The surface this antibody Fv covers is built around a short helix near the target's N-terminus, where tyrosines mix with acidic side chains, and it spreads onto neighbouring helices, loops and the C-terminal tail. The target is a 4Fe-4S domain-containing protein from Eubacteriaceae.

Target: MEPIYPTDIYEYLPHSNCKRCGEDNCMAFADKLSKNQANLSSCAPLRLPEQEKNRKAVEALLND

Starting design: VH: EVQLVESGGGLVQPGGSLRLSCAASGFTISSSNMHWVRQSPGKGLEWVARILRRASDPRYADSVKGRFTISADTSKNTAYLQMNSLRAEDTAIYYCSRYVYRGDYYYTYWGQGTLVTVSS VL: DIQMTQSPILLSASVGDRVTITCRASQDVFIFLAWYQQRTNGSPRLLIYSSDNLASGVPSRFSGSRSGTDFTLTISSLQPEDIADYYCQQHLRLPHTFGAGTKVEIK

In silico complex, binder last:
Amino acid sequence: MEPIYPTDIYEYLPHSNCKRCGEDNCMAFADKLSKNQANLSSCAPLRLPEQEKNRKAVEALLND
Amino acid sequence: EVQLVESGGGLVQPGGSLRLSCAASGFTISSSNMHWVRQSPGKGLEWVARILRRASDPRYADSVKGRFTISADTSKNTAYLQMNSLRAEDTAIYYCSRYVYRGDYYYTYWGQGTLVTVSS
Amino acid sequence: DIQMTQSPILLSASVGDRVTITCRASQDVFIFLAWYQQRTNGSPRLLIYSSDNLASGVPSRFSGSRSGTDFTLTISSLQPEDIADYYCQQHLRLPHTFGAGTKVEIK
């Protein structure tokens, strides 16, 4: 089984680099997500209703 | 040994259709991300489409959305690019490419390409 | 879209010269930059992955480096077989984008 490619996750993140997840930028967060070292729920902007499509896309990658 | 062999290119009139194939060996195509990239004198190297492992989440360049469809057939270990409503600016050599994440690095493998010419 | 500005377009040098090709990304691509060689009538060949890692089977005279959004491919001692076109590619964001290319020739 090939590992999750963190840039595939990054594509669906907000790219705001807001740091609310505790990481320096969204790429650092994507990297930790790919290694099962972070929770997607930590990305506050992705919890907004208008981001549902992006959130579900990341959930699908992480549950693959 | 990883190999990618594209086929299905040829001469077609504007508005026509072609289906490109990318036969893979040395790996299971459903386990990898697959991309199509084209190369033309006017625009150089241009990313066209990709499909994630397990034939999921196809994505397309704006220039081809609605006209091209990327897919994969696990039983034949082959990826496809269905190209409809072809235009002169679609004339290019089309490559398929496998992207691999292994440990701490990224790697790409490329086929030899197949020529598509769209001309009246 | 992330633009990749590659320079020079044409590089003419002698055998044994140190040559340098640069790409600048219009926004941060982190390490997700690759360098390719393409010989006449050939397909792209991966030279450098993740900004500065040498791909398998590539001669050690090739190297890559990164400073922020500026990326460099260096050939420490140009050889006749290095006559080719060279391209950078960012693969952080879709659409993946390529530099316009650098044609390397022997003068």

All structures and effects on binding here are a computer model's presumably reasonable guesses, and none has been measured. Binder residues are marked VH or VL, unmarked residues are the target's, and numbering runs sequentially along each chain. Each trial edits the best design so far, the incumbent.

The first trial is VL F30R, replacing a CDR-L1 phenylalanine that rests against N25 and M27. The change seems to hurt predicted binding. The arginine keeps M27 but loses N25, and VH Y101 and VH Y106 both lose touch with P6. A flat ring probably fits this uncharged patch better than a flexible, charged chain.

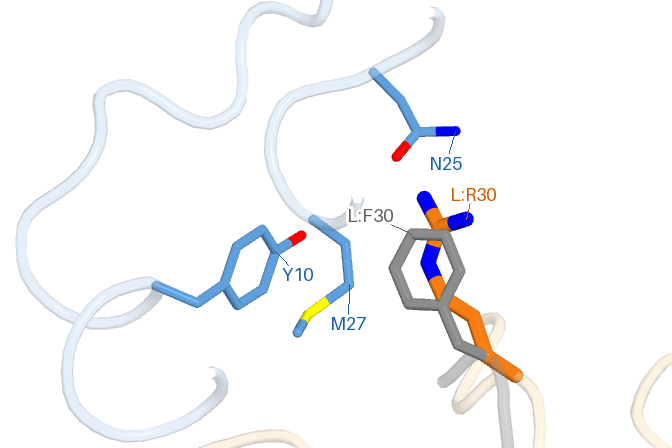
VL F30R beside Y10, N25 and M27, with the old side chain gray, the new one orange and the target's residues blue. The close-ups each come from a single predicted structure, whose polar contacts are dashed; some don't hold up in repeat predictions, and the text doesn't count them.

VH R98K swaps the arginine at the base of CDR-H3, which forms a salt bridge with E2. The variant is predicted to leave this binder better able to bind the target, and it becomes the incumbent. Lysine keeps the bridge, while VH R54 settles against D64 and VH Y106 slips off P6. These small shifts do not clearly explain the gain.

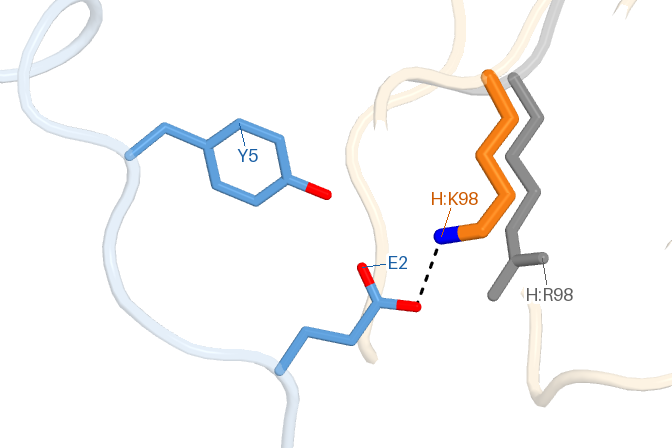
VH R98K near E2 and Y5.

The next trial pairs VH N33R in CDR-H1 with VL L92H in CDR-L3. The asparagine hydrogen bonds to D8, and the leucine lies against Y10. With both introduced, computed affinity falls sharply. The model cannot place the binder reliably, so there are no new contacts to read. Arginine may be too long for the space by D8, or histidine too polar for Y10.

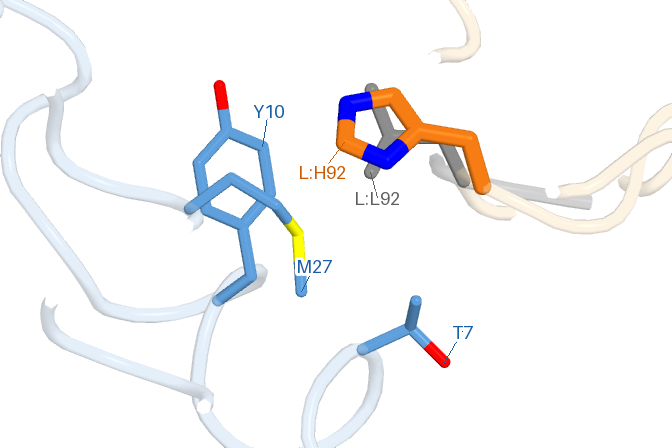
VL L92H near T7, Y10 and M27.

VH R53M comes with VH D104N. The CDR-H2 arginine touches M1, hydrogen bonds to the backbone of E2 and P3, and pairs with D64, while the CDR-H3 aspartate has no steady partner. The combination seems to help in the model, and both edits carry forward. The methionine makes no lasting contact, but the asparagine hydrogen bonds to K35. Nearby, VH R50 bonds to Y12, VH L52 meets L61, and VH R54 trades its D64 salt bridge for the L61 backbone. The gain could come from this resettling of CDR-H2, the bond to K35, or both.

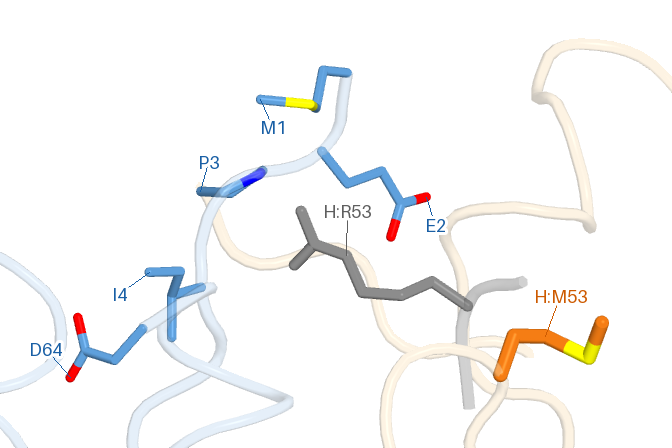
VH R53M with the stretch from M1 to I4 and with D64.

Next come VH Y106R and VL L94I. The CDR-H3 tyrosine lies along Y5, P6 and T7 and hydrogen bonds to T7. The CDR-L3 leucine touches E11 and bonds to it through its own backbone. This variant is expected to leave the binder less able to bind, so the incumbent stays. Isoleucine preserves the leucine's contacts, but the arginine finds no steady partner, and VH R59 loses its salt bridge to E11. Removing the ring is the likelier cause, though neither edit is tested alone.

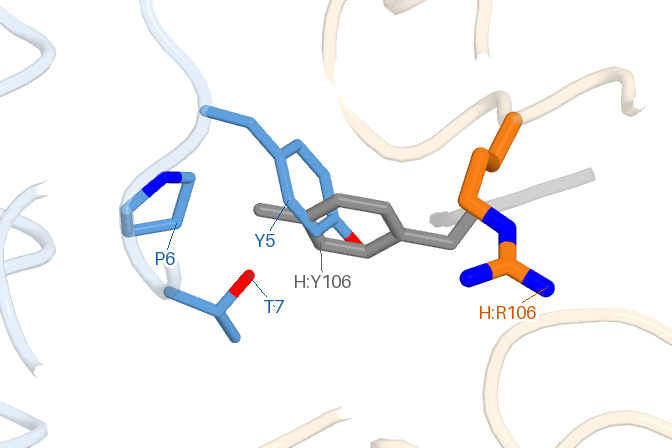
VH Y106R beside Y5, P6 and T7.

VL R93F and VL L94H alter neighbours in CDR-L3. The arginine lies against Y10 and H15 and hydrogen bonds to H15, while the leucine holds E11. With the pair introduced, predicted affinity drops steeply. Phenylalanine keeps only Y10. Histidine still touches and bonds to E11, but no longer through its backbone. The loop may depend on precisely placed hydrogen bonds that these rings do not reproduce.

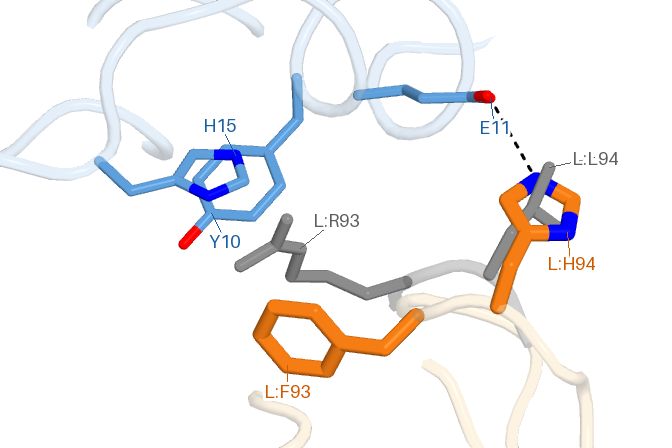
VL R93F and VL L94H beside Y10, E11 and H15.

VL R93G, by itself, removes the side chain that spans Y10 and H15. The change seems to hurt modelled binding. Glycine makes no stable contact, and the backbone bond from VL L94 to E11 also disappears. That suggests the arginine both grips the target and helps hold the loop in a shape that flexible glycine cannot maintain.

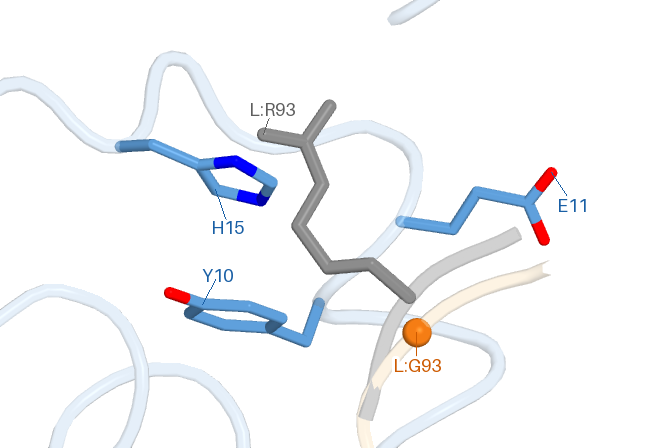
VL R93G near Y10, E11 and H15.

VH D57Y replaces a CDR-H2 aspartate that touches Y12 and hydrogen bonds to it. The variant is predicted to bind the target less well. Tyrosine still leans on Y12 but gives up the hydrogen bond, and a salt bridge gained between VH R50 and D8 does not compensate. A compact carboxylate is probably the better partner for the Y12 hydroxyl.

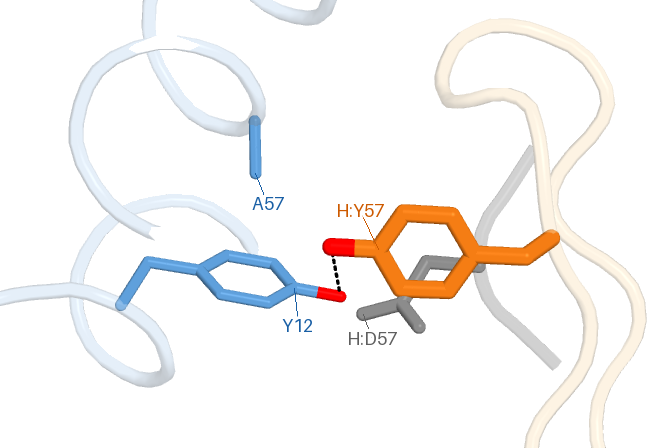
VH D57Y near the target's Y12 and A57.

VH K98M and VH Y99M return to the base of CDR-H3. The lysine pairs with E2 and hydrogen bonds to Y5, and the tyrosine's backbone also bonds to Y5. With both methionines introduced, computed affinity rises, making this the incumbent. VH M98 has no steady target contact and VH S32 loses its bond to E2, but VH M99 nestles against Y5. VL F32 also gains P6, VH N33 presses on D8, and VH R54 reaches the A60 backbone. Closer packing may outweigh the lost polar contacts, although neither edit can claim the credit alone.

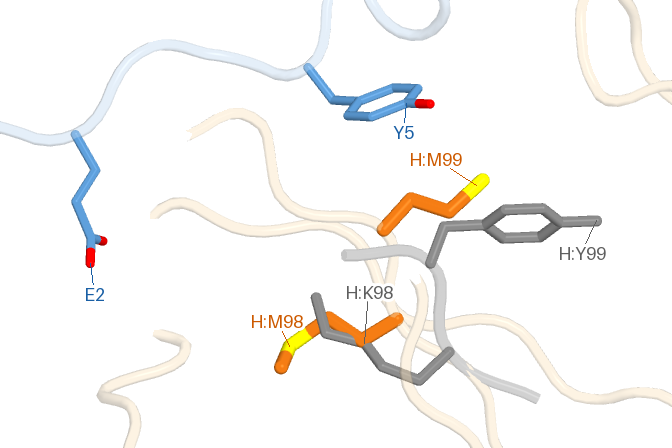
VH K98M and VH Y99M near E2 and Y5.

VH S31G trims a CDR-H1 serine that only grazes E2 and I4. The change seems to do essentially nothing to predicted binding and is not kept. Glycine still brushes I4, and VH R54 shifts some contacts from the C-terminal tail to M1 and I4. The serine side chain apparently contributes little.

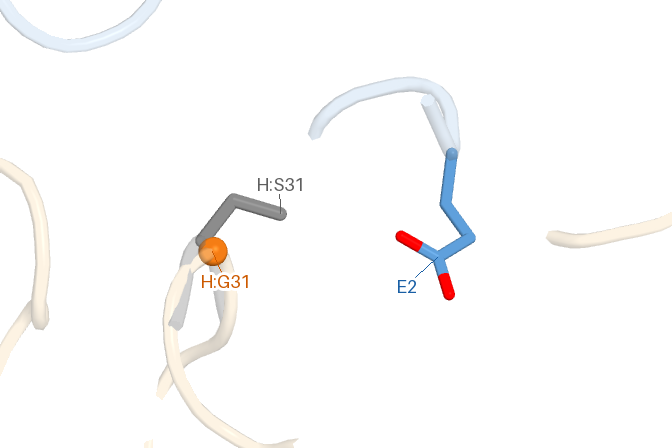
VH S31G near E2.

VL L94F puts a ring in place of the leucine that holds E11 by side chain and backbone. The variant is expected to leave the binder far less able to bind. Phenylalanine touches E11, but the backbone hydrogen bond is gone, as is the bond from VH R50 to Y12. The histidine variant lost the same backbone bond, so rings here may push the loop out of position.

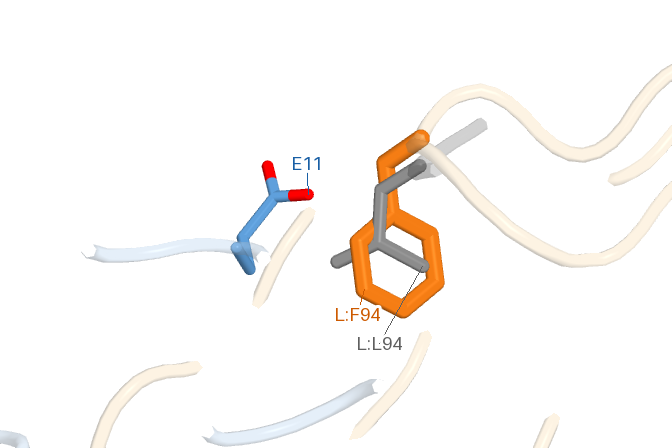
VL L94F beside E11.

VL F32H is tried with VL R93N. The CDR-L1 phenylalanine covers P6, T7 and M27, and the arginine now has a salt bridge to E11 alongside its hold on Y10 and H15. With these edits introduced, modelled affinity falls a long way. Histidine loses P6, asparagine merely skims Y10 and H15, and VL L94 again loses its backbone bond. The shorter, neutral asparagine probably lacks arginine's reach and charge, and the more polar ring may add to the cost.

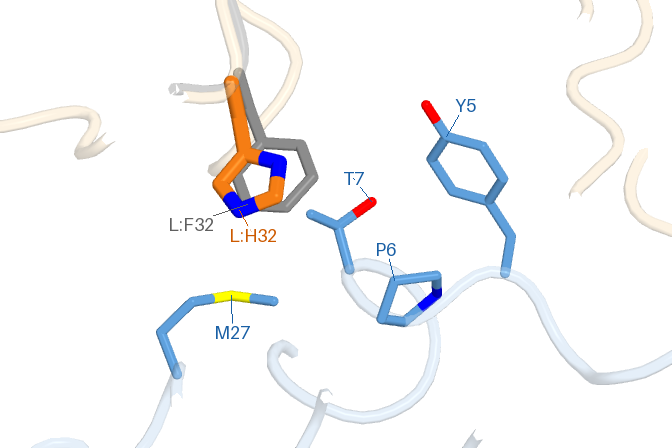
VL F32H among Y5, P6, T7 and M27.

VH R54E accompanies VL F30W. The CDR-H2 arginine bonds to the backbone of A60, L61 and N63 and pairs with D64, while the phenylalanine sits on N25 and M27. The pair seems to hurt predicted binding badly. Tryptophan keeps the old ring's partners, but glutamate retains only a touch on L61 and puts negative charge beside D64. Charge reversal is the likelier culprit, especially as glutamate cannot donate hydrogen bonds to the carbonyls at a helix's end.

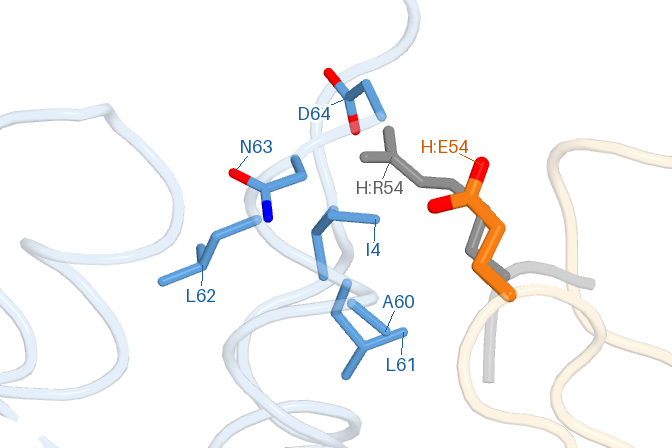
VH R54E with I4 and the stretch from A60 to D64.

VH R54Y replaces the same tail-binding arginine, while VH M99Y restores tyrosine where methionine meets Y5. This variant is predicted to be much less able to bind. No reliable arrangement of the complex emerges, so contacts cannot explain the result. Losing the arginine's charge and hydrogen bonds would fit the previous trial, but the reversion may matter too.

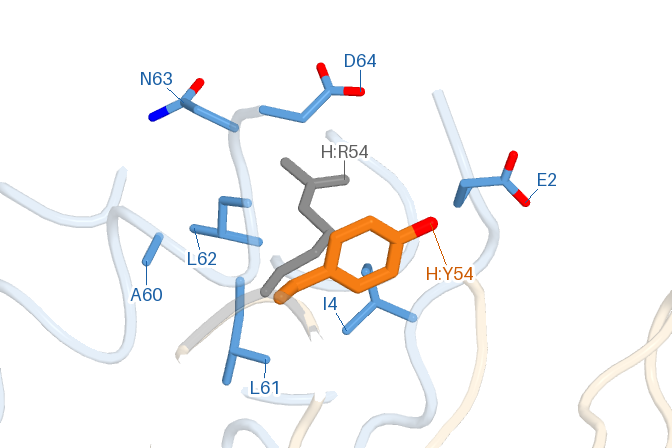
VH R54Y with E2, I4 and the stretch from A60 to D64.

VH Y101R is paired with VL L94S. The CDR-H3 tyrosine spreads across P3, Y5, P6 and K35, and the leucine holds E11. With both introduced, computed affinity falls heavily. The arginine keeps Y5 and bonds to the S34 backbone, but leaves the prolines and brings positive charge near K35. Serine keeps the backbone bond to E11 and bonds through its hydroxyl too, yet loses leucine's packing. Both edits trade close packing for polar contacts, which may be a poor exchange here.

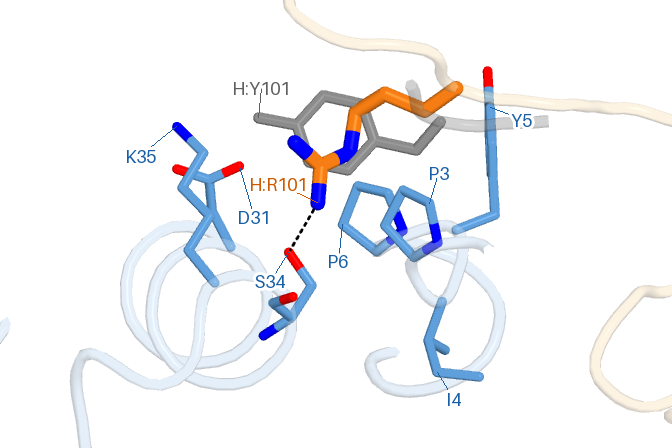
VH Y101R among P3, Y5, P6, S34 and K35.

The best design overall is the incumbent from the ninth trial. It carries VH R53M, VH R98M, VH Y99M and VH D104N, with VL unchanged. Its interface is modelled with confidence, and it is predicted to bind far better than the start.

Final design: VH: EVQLVESGGGLVQPGGSLRLSCAASGFTISSSNMHWVRQSPGKGLEWVARILMRASDPRYADSVKGRFTISADTSKNTAYLQMNSLRAEDTAIYYCSMMVYRGNYYYTYWGQGTLVTVSS VL: DIQMTQSPILLSASVGDRVTITCRASQDVFIFLAWYQQRTNGSPRLLIYSSDNLASGVPSRFSGSRSGTDFTLTISSLQPEDIADYYCQQHLRLPHTFGAGTKVEIK

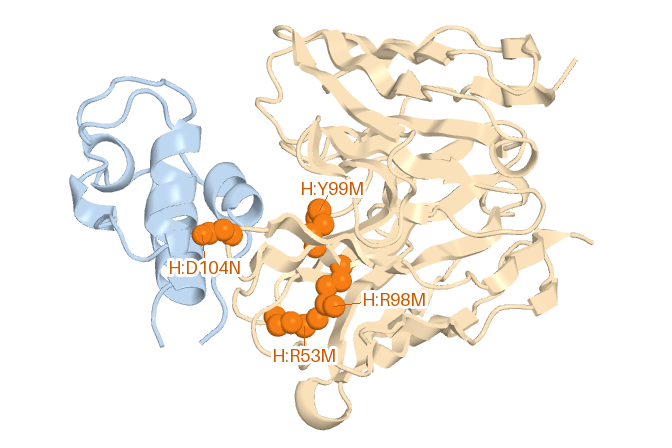
The whole final complex, with the target pale blue, the binder pale orange and the side chains that differ from the start as orange spheres.

For this target, the predictions favor aromatic and nonpolar side chains over P3, Y5, P6 and M27, supplied by VH M99, VH Y101, VH Y106, VL F30 and VL F32. Along the helix, they favor VH N33 at D8, a small hydrogen bond acceptor at VH 57 for Y12, and VL L92 at Y10. They also favor a long, positive VL R93 spanning Y10, E11 and H15, with a leucine at VL 94 whose backbone meets E11. At the acidic tail, the preferred partner is arginine at VH 54.

Not every salt bridge is needed, since the best design does without those from VH 53 and VH 98. What the predictions discourage, often on evidence from paired edits, is replacing the contacting aromatics with arginine, shortening VL R93, putting a ring at VL 94, or setting like charges beside D64 or K35.